# An antibody Fv against a Streptomyces ubiquitin-like domain

The starting design was an antibody Fv whose heavy and light chains sat on neighbouring patches of a ubiquitin-like domain-containing protein from Streptomyces. Every structure and binding outcome described here was predicted by computation, not measured.

Target sequence: MSGEGDGTIQISVRSEDGHEVHFRVRSTTQMQKVMRAYCERVGSSLDAVRFLFDGERVRGYQTVGVLALVSGDTIDAMVEQVGA

Starting design: VH: EVQLQESGPSLVKPSQTLSLTCSVTGDSIRSGEWSWIRKFPGNKLEYMGYIDYDGDTLYHPSLKSRISITRDTSKNQHYLQLSSVTTEDTATYYCANDPPKYWGEGTLVTVSA VL: DIVLTQSPATLSVTPGDSVSLSCRASQSIDDGVHWYQQKSHESPRLLIKYATTLHSGIPSRFSGSGSGTDFTLSINSVETEDFGMYFCQQVYGTIHTFGGGTKLEIK

Predicted complex (target, then binder):
Amino acid sequence: MSGEGDGTIQISVRSEDGHEVHFRVRSTTQMQKVMRAYCERVGSSLDAVRFLFDGERVRGYQTVGVLALVSGDTIDAMVEQVGA
Amino acid sequence: EVQLQESGPSLVKPSQTLSLTCSVTGDSIRSGEWSWIRKFPGNKLEYMGYIDYDGDTLYHPSLKSRISITRDTSKNQHYLQLSSVTTEDTATYYCANDPPKYWGEGTLVTVSA
Amino acid sequence: DIVLTQSPATLSVTPGDSVSLSCRASQSIDDGVHWYQQKSHESPRLLIKYATTLHSGIPSRFSGSGSGTDFTLSINSVETEDFGMYFCQQVYGTIHTFGGGTKLEIK
């Protein structure tokens, strides 16, 4: 509902502990913008966080439109495993 | 399940506008990006452009002076118009959901005097 | 303008052979490659997404590898139904361009 009149939608990025950060984006917004902004907000490096939507990895070069995100959708932010 | 079907004339004269319709069932065209792709004689594929869920378009630079992709969400259809066609525009035209998981059957359009 | 170069243009094999098809990008594109098969009189069929992920319903004899600029589609033990055209597509840039294709044909 919100943002439809100006071509923007609101999505959120949710950490493993349930904390959410909200972003207003357009279909042409590259996900690296969202991913970098999230990492800056929570004090993590981009390499330390993996982002998932519908169980699949989000790639920085993808756009909101390619992912078919709609207002209210949530991206899961997970700590990237080190080692094996 | 998403299904896509192209329709439109199979023969177009040079200098005219090619107009095609993609009818989508099983999903709303407000979801994701919807693209047009063509296959030339000789098996070369060209990504022509897309329209996304908020109606924004992006076109291949070589076509951008001649191409228009539009939609009618009430009919769950999107449309391709390619103006000033020449015989070099003879191809099989596909609509697809982008990222392309689903393709239409394709429609051959011949540009000939 | 991301150009994908597929090689070889034609590959002639006997059923049972294992083959590799090459796709090279003009710039680094991370894992942003999809692979398609197109048989005569059919629409393209997605095989591999994002360089290595096998699409649902595609036989496991198909696999993808590579990242950056060099990508490979491998078919382990080609079956008669595998003959046809194979295309790579980059999905890294905003215009999702295709490679020129490789024809897989019976020897």

Numbering runs sequentially along each chain, without an antibody numbering scheme. Binder residues are marked heavy or light, and all others belong to the target.

Heavy Glu33, Tyr53 and Pro99 lay against the target's short helix, Val64 to Val66, while heavy Asp52 hydrogen-bonded to Ser27. Light Asp30, Tyr50 and Tyr92 gathered around the target's Tyr61. Light Asp31 formed salt bridges with Arg57 and Arg59, and light Lys49 paired with Glu56. Each round tested swaps on the baseline, the best design up to that point.

## The helix and the Tyr61 loop

Round 1 swapped heavy Tyr53 to Arg and light Asp31 to Gln, and the binder was predicted to bind far less readily. Heavy Tyr53 had rested on Ser27, Val64 and Gly65, and light Asp31 had offered a negative charge to Arg57 and Arg59. The variant had no reliable pose, and losing either the ring or the charge could have been responsible.

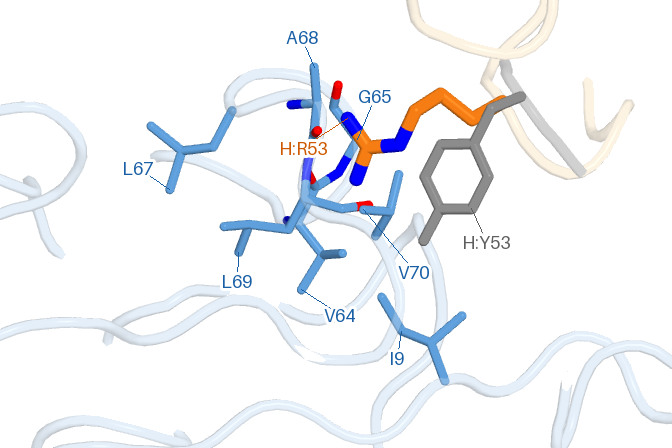
Heavy Tyr53 to Arg, overlaid on the baseline pose near Val64, Gly65 and Leu69, with the old side chain gray, the new one orange and target residues blue. Throughout, dashed lines are the polar contacts of just the one model drawn; the text follows the consensus of the predictions, so the two can differ.

In round 2, light Tyr50 to Glu with light Tyr92 to Ile produced much weaker predicted binding. Both rings had touched the target's Tyr61, and light Tyr50 had also leaned on Arg59 and hydrogen-bonded to Gln62. No dependable placement emerged, suggesting that an acid near the arginines did not make up for the lost aromatic surface.

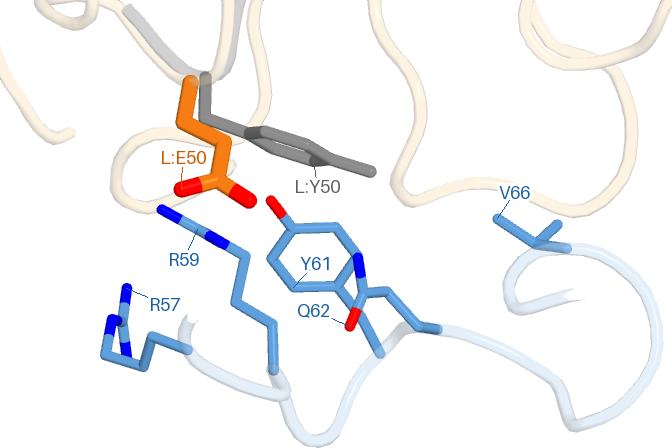
Light Tyr50 to Glu, overlaid on the baseline pose beside Arg59, Tyr61 and Gln62.

For round 3's variant, heavy Glu33 to Ile with heavy Pro100 to Met, predicted binding improved. Heavy Ile33 kept the packing on Gly65 and Val66 but gave up a hydrogen bond to the Val66 backbone. A nonpolar side chain plausibly suited this patch better than a partly buried acid, although heavy position 100, which made no lasting contact with either residue, may have helped indirectly. Heavy Tyr53 left Ser27 and heavy Pro99 left Val66. Both swaps entered the baseline.

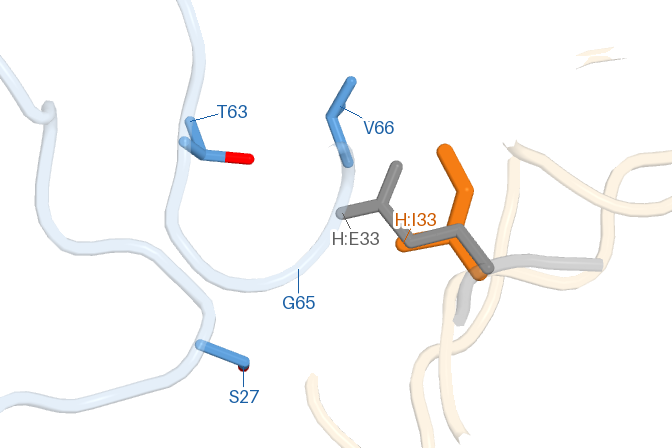
Heavy Glu33 to Ile beside Gly65 and Val66.

Round 4 changed light Asp30 to Gly and light Tyr50 to His, and expected affinity fell sharply. Both original residues had packed against Tyr61. Glycine has no side chain to offer, and histidine's smaller ring may not have spanned Arg59, Tyr61 and Gln62, though the pose was too uncertain to tell.

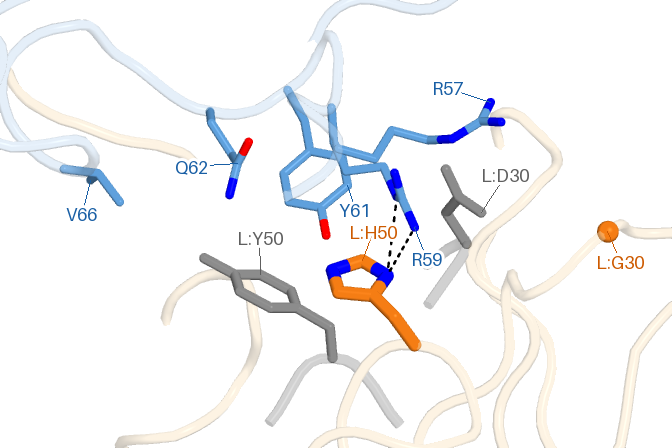
Light Tyr50 to His and light Asp30 to Gly near Arg59, Tyr61 and Gln62.

## The charged flanks

With heavy Asp56 to Leu and light Tyr92 to Thr in round 5, modelled binding weakened greatly. In this baseline heavy Asp56 had formed a salt bridge with the target's Arg26, which leucine cannot do, and threonine is much smaller than the ring that had met Tyr61. With no trustworthy pose, the two effects could not be separated.

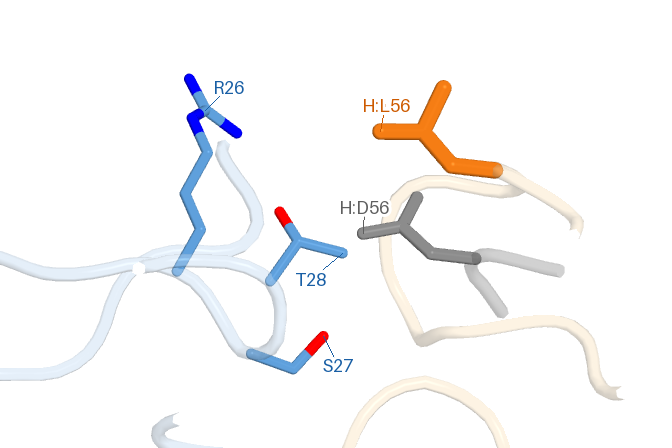
Heavy Asp56 to Leu beside Arg26, Ser27 and Thr28.

Round 6 brought light Lys49 to Asn and light Tyr50 to Asp, and predicted binding went down steeply. The first swap removed the framework charge that had paired with Glu56. The second put a short acid where a ring had covered Arg59 and Tyr61. The binder found no convincing position, and the baseline stood.

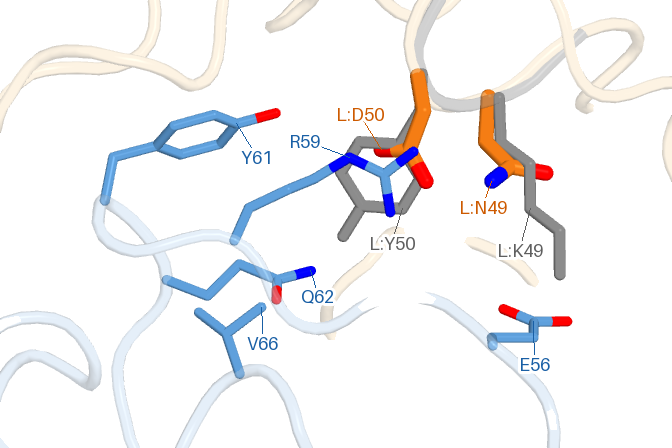
Light Tyr50 to Asp and light Lys49 to Asn, overlaid on the baseline pose near Glu56, Arg59 and Tyr61.

## The heavy loops around Ala68 and Ser27

Round 7 swapped heavy Ser31 to Phe and heavy Gly32 to Ile, and the binder was predicted to bind about as before. The old residues had only grazed the region around Ala68 and Val70, and so did the larger ones, so the added hydrophobic bulk apparently found little to cover. Heavy Tyr53 regained Ser27, but neither swap was kept.

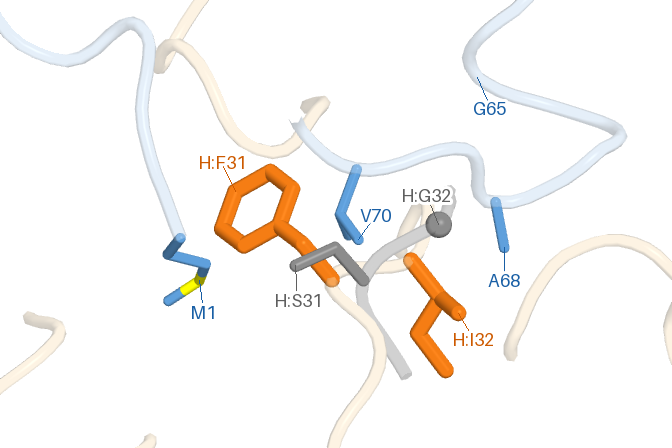
Heavy Ser31 to Phe and heavy Gly32 to Ile near Gly65, Ala68 and Val70.

In round 8, heavy Asp54 to Leu with heavy Asp98 to Phe produced tighter predicted binding. Heavy Asp54 had touched Gly7 and Ser27, hydrogen-bonding to the latter, whereas leucine packed on Ser27 and the hydrophobic Ile9. Heavy Phe98 settled against Val66, which the aspartate had only brushed, and heavy Tyr53 gained Leu69 and Val70. The extra nonpolar contact was a likely cause, and both swaps were carried forward.

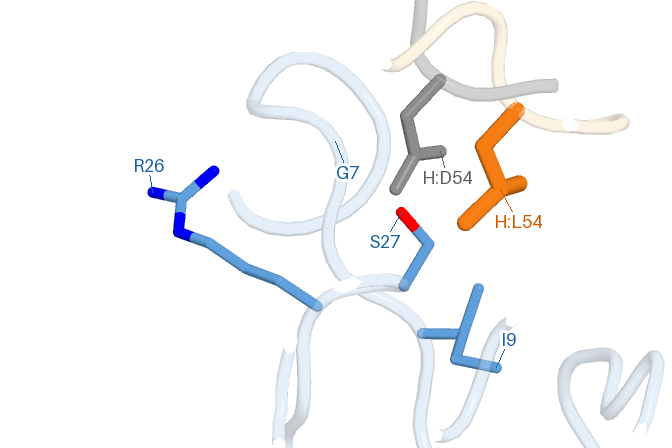
Heavy Asp54 to Leu among Gly7, Ile9 and Ser27.

## The light loops around Arg59 and Tyr61

For round 9's variant, light Gly32 to Ala with light Tyr50 to Arg, predicted binding deteriorated badly and the pose was unresolved. Light Gly32 had only skimmed Tyr61, while light Tyr50 had sat against it and Arg59. An arginine there might have been repelled by Arg59, but acids and histidine had also fared poorly, making the missing tyrosine the simpler explanation.

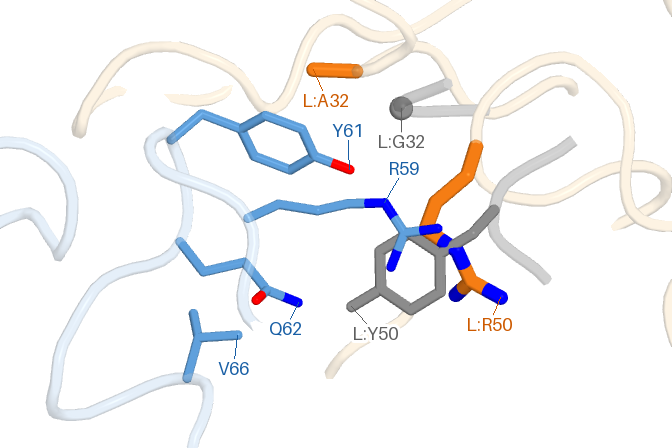
Light Tyr50 to Arg and light Gly32 to Ala near Arg59, Tyr61 and Gln62.

Round 10 changed light Asp31 to Val and light Tyr92 to Trp, and expected affinity dropped a long way. Valine could replace neither the salt bridges to Arg57 and Arg59 nor the hydrogen bond to Tyr61. Tryptophan kept a ring available for Tyr61, but without a credible pose its own fit remained unknown.

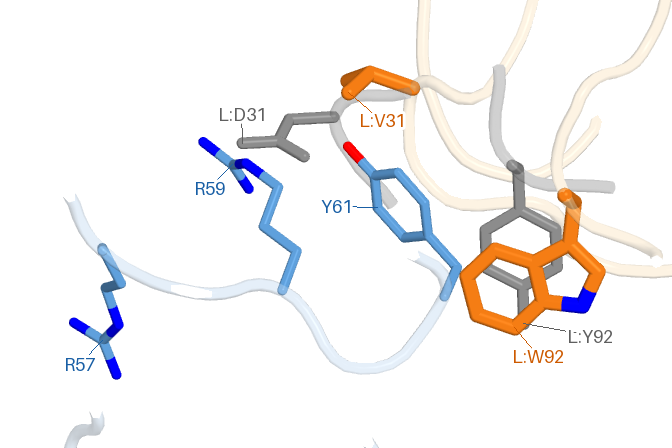
Light Asp31 to Val and light Tyr92 to Trp beside Arg57, Arg59 and Tyr61.

With heavy Phe98 to Met and light Asp31 to Gly in round 11, modelled binding weakened markedly. Methionine still packed on Val66, as phenylalanine had. Light Gly31, however, lost the arginines and kept only a faint touch on Tyr61, which pointed to the missing aspartate as the likelier cause.

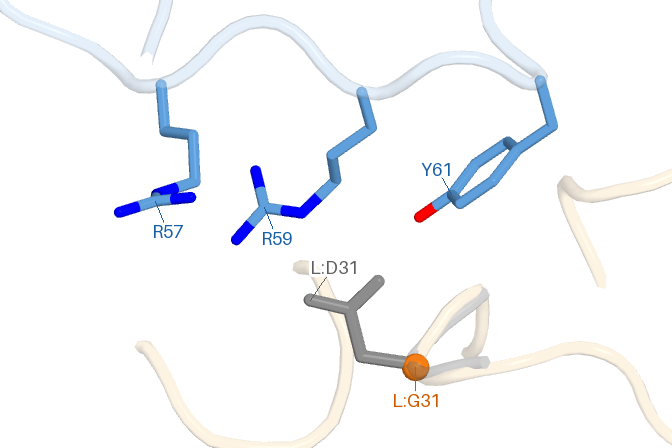
Light Asp31 to Gly beside Arg57, Arg59 and Tyr61.

## The helix and its surroundings

Round 12 brought heavy Leu54 to Gly and light His96 to Arg, and predicted binding went down heavily. Glycine gave up the packing on Ile9 and Ser27, while light position 96 stayed marginal to Val66. Heavy Asp52 gained packing on Ser27, but heavy Ile33 lost Val66 and heavy Tyr53 lost Ala68 and Leu69. The leucine may therefore have helped seat its neighbours, though the new arginine could also have disturbed them.

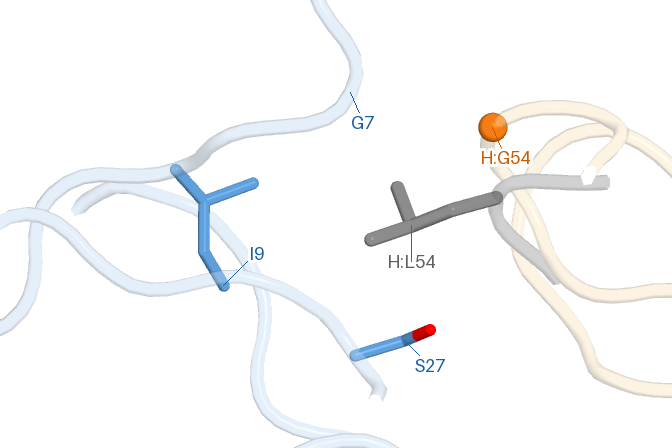
Heavy Leu54 to Gly near Gly7, Ile9 and Ser27.

Round 13 swapped heavy Leu58 to Ala and heavy Phe98 to Asp, and the binder was predicted to bind more readily. The local contacts did not explain this: heavy position 58 had no stable hold on the target before or after, and restoring the aspartate gave up packing on Val66. Elsewhere, heavy Arg30 gained a salt bridge with Asp73, perhaps through a small shift in seating. Both swaps joined the baseline, so the phenylalanine had evidently been dispensable.

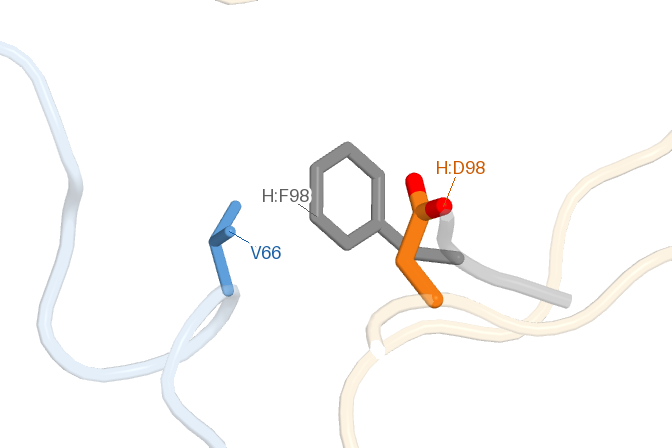
Heavy Phe98 to Asp near Val66.

In round 14, heavy Tyr53 to Gly with light Asp31 to Asn produced far weaker predicted binding and no settled pose. Heavy Tyr53 had by then been covering Gly65, Ala68 and Leu69 and hydrogen-bonding to the Leu69 backbone, all beyond glycine's reach. Asparagine kept aspartate's shape but lacked its charge for the arginines. Either loss might have sufficed.

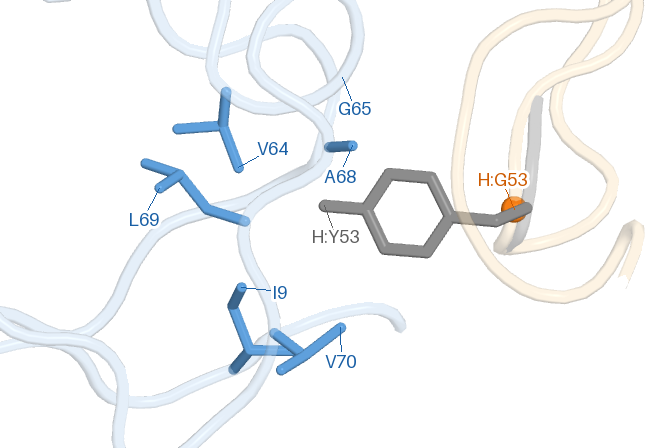
Heavy Tyr53 to Gly, overlaid on the baseline pose near Gly65, Ala68 and Leu69.

For round 15's variant, heavy Gly32 to Arg with light Asp30 to Met, predicted binding deteriorated. Methionine still packed on Tyr61, and the arginine only grazed Ala68. The salt bridge between heavy Arg30 and Asp73 disappeared, possibly because a bulky positive neighbour unsettled that loop. The baseline was retained.

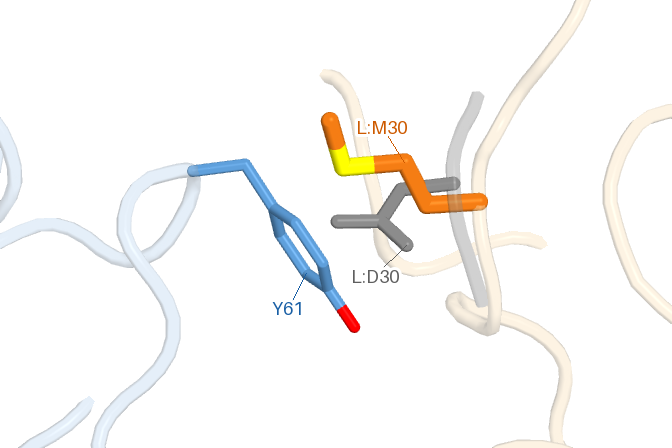
Light Asp30 to Met beside Tyr61.

## The whole interface

The best design came from round 13 and carried heavy Glu33 to Ile, Asp54 to Leu, Leu58 to Ala and Pro100 to Met, with the light chain unchanged. It was predicted to bind far better than the start, with a confidently modelled interface.

Final design: VH: EVQLQESGPSLVKPSQTLSLTCSVTGDSIRSGIWSWIRKFPGNKLEYMGYIDYLGDTAYHPSLKSRISITRDTSKNQHYLQLSSVTTEDTATYYCANDPMKYWGEGTLVTVSA VL: DIVLTQSPATLSVTPGDSVSLSCRASQSIDDGVHWYQQKSHESPRLLIKYATTLHSGIPSRFSGSGSGTDFTLSINSVETEDFGMYFCQQVYGTIHTFGGGTKLEIK

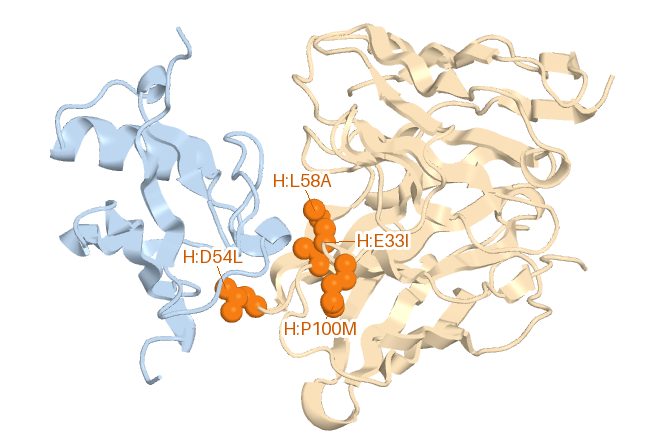
The final complex, with the target pale blue, the binder pale orange and side chains that differ from the start as orange spheres.

Because swaps always came in pairs, preferences at single positions remained inferences. Around the target's Tyr61 loop, the predictions favored tyrosines at light positions 50 and 92, an aspartate at light 31 for Arg57 and Arg59, and a lysine at light 49 for Glu56. Light Asp30 added packing on Tyr61.

Along the helix and beyond it, they favored nonpolar surface: heavy Ile33 on Val66, heavy Tyr53 across Gly65, Ala68 and Leu69, and heavy Leu54 against Ser27. Polar contacts framed that patch, with heavy Asp52 and Asp56 hydrogen-bonding to Ser27 and heavy Arg30 reaching Asp73 and the Ala68 backbone.

The predictions argued against neutralising light Asp31, replacing the contact tyrosines or trimming interface side chains to glycine. Extra bulk at heavy positions 31 and 32 brought no predicted gain, and heavy position 98 did not need a large hydrophobic side chain.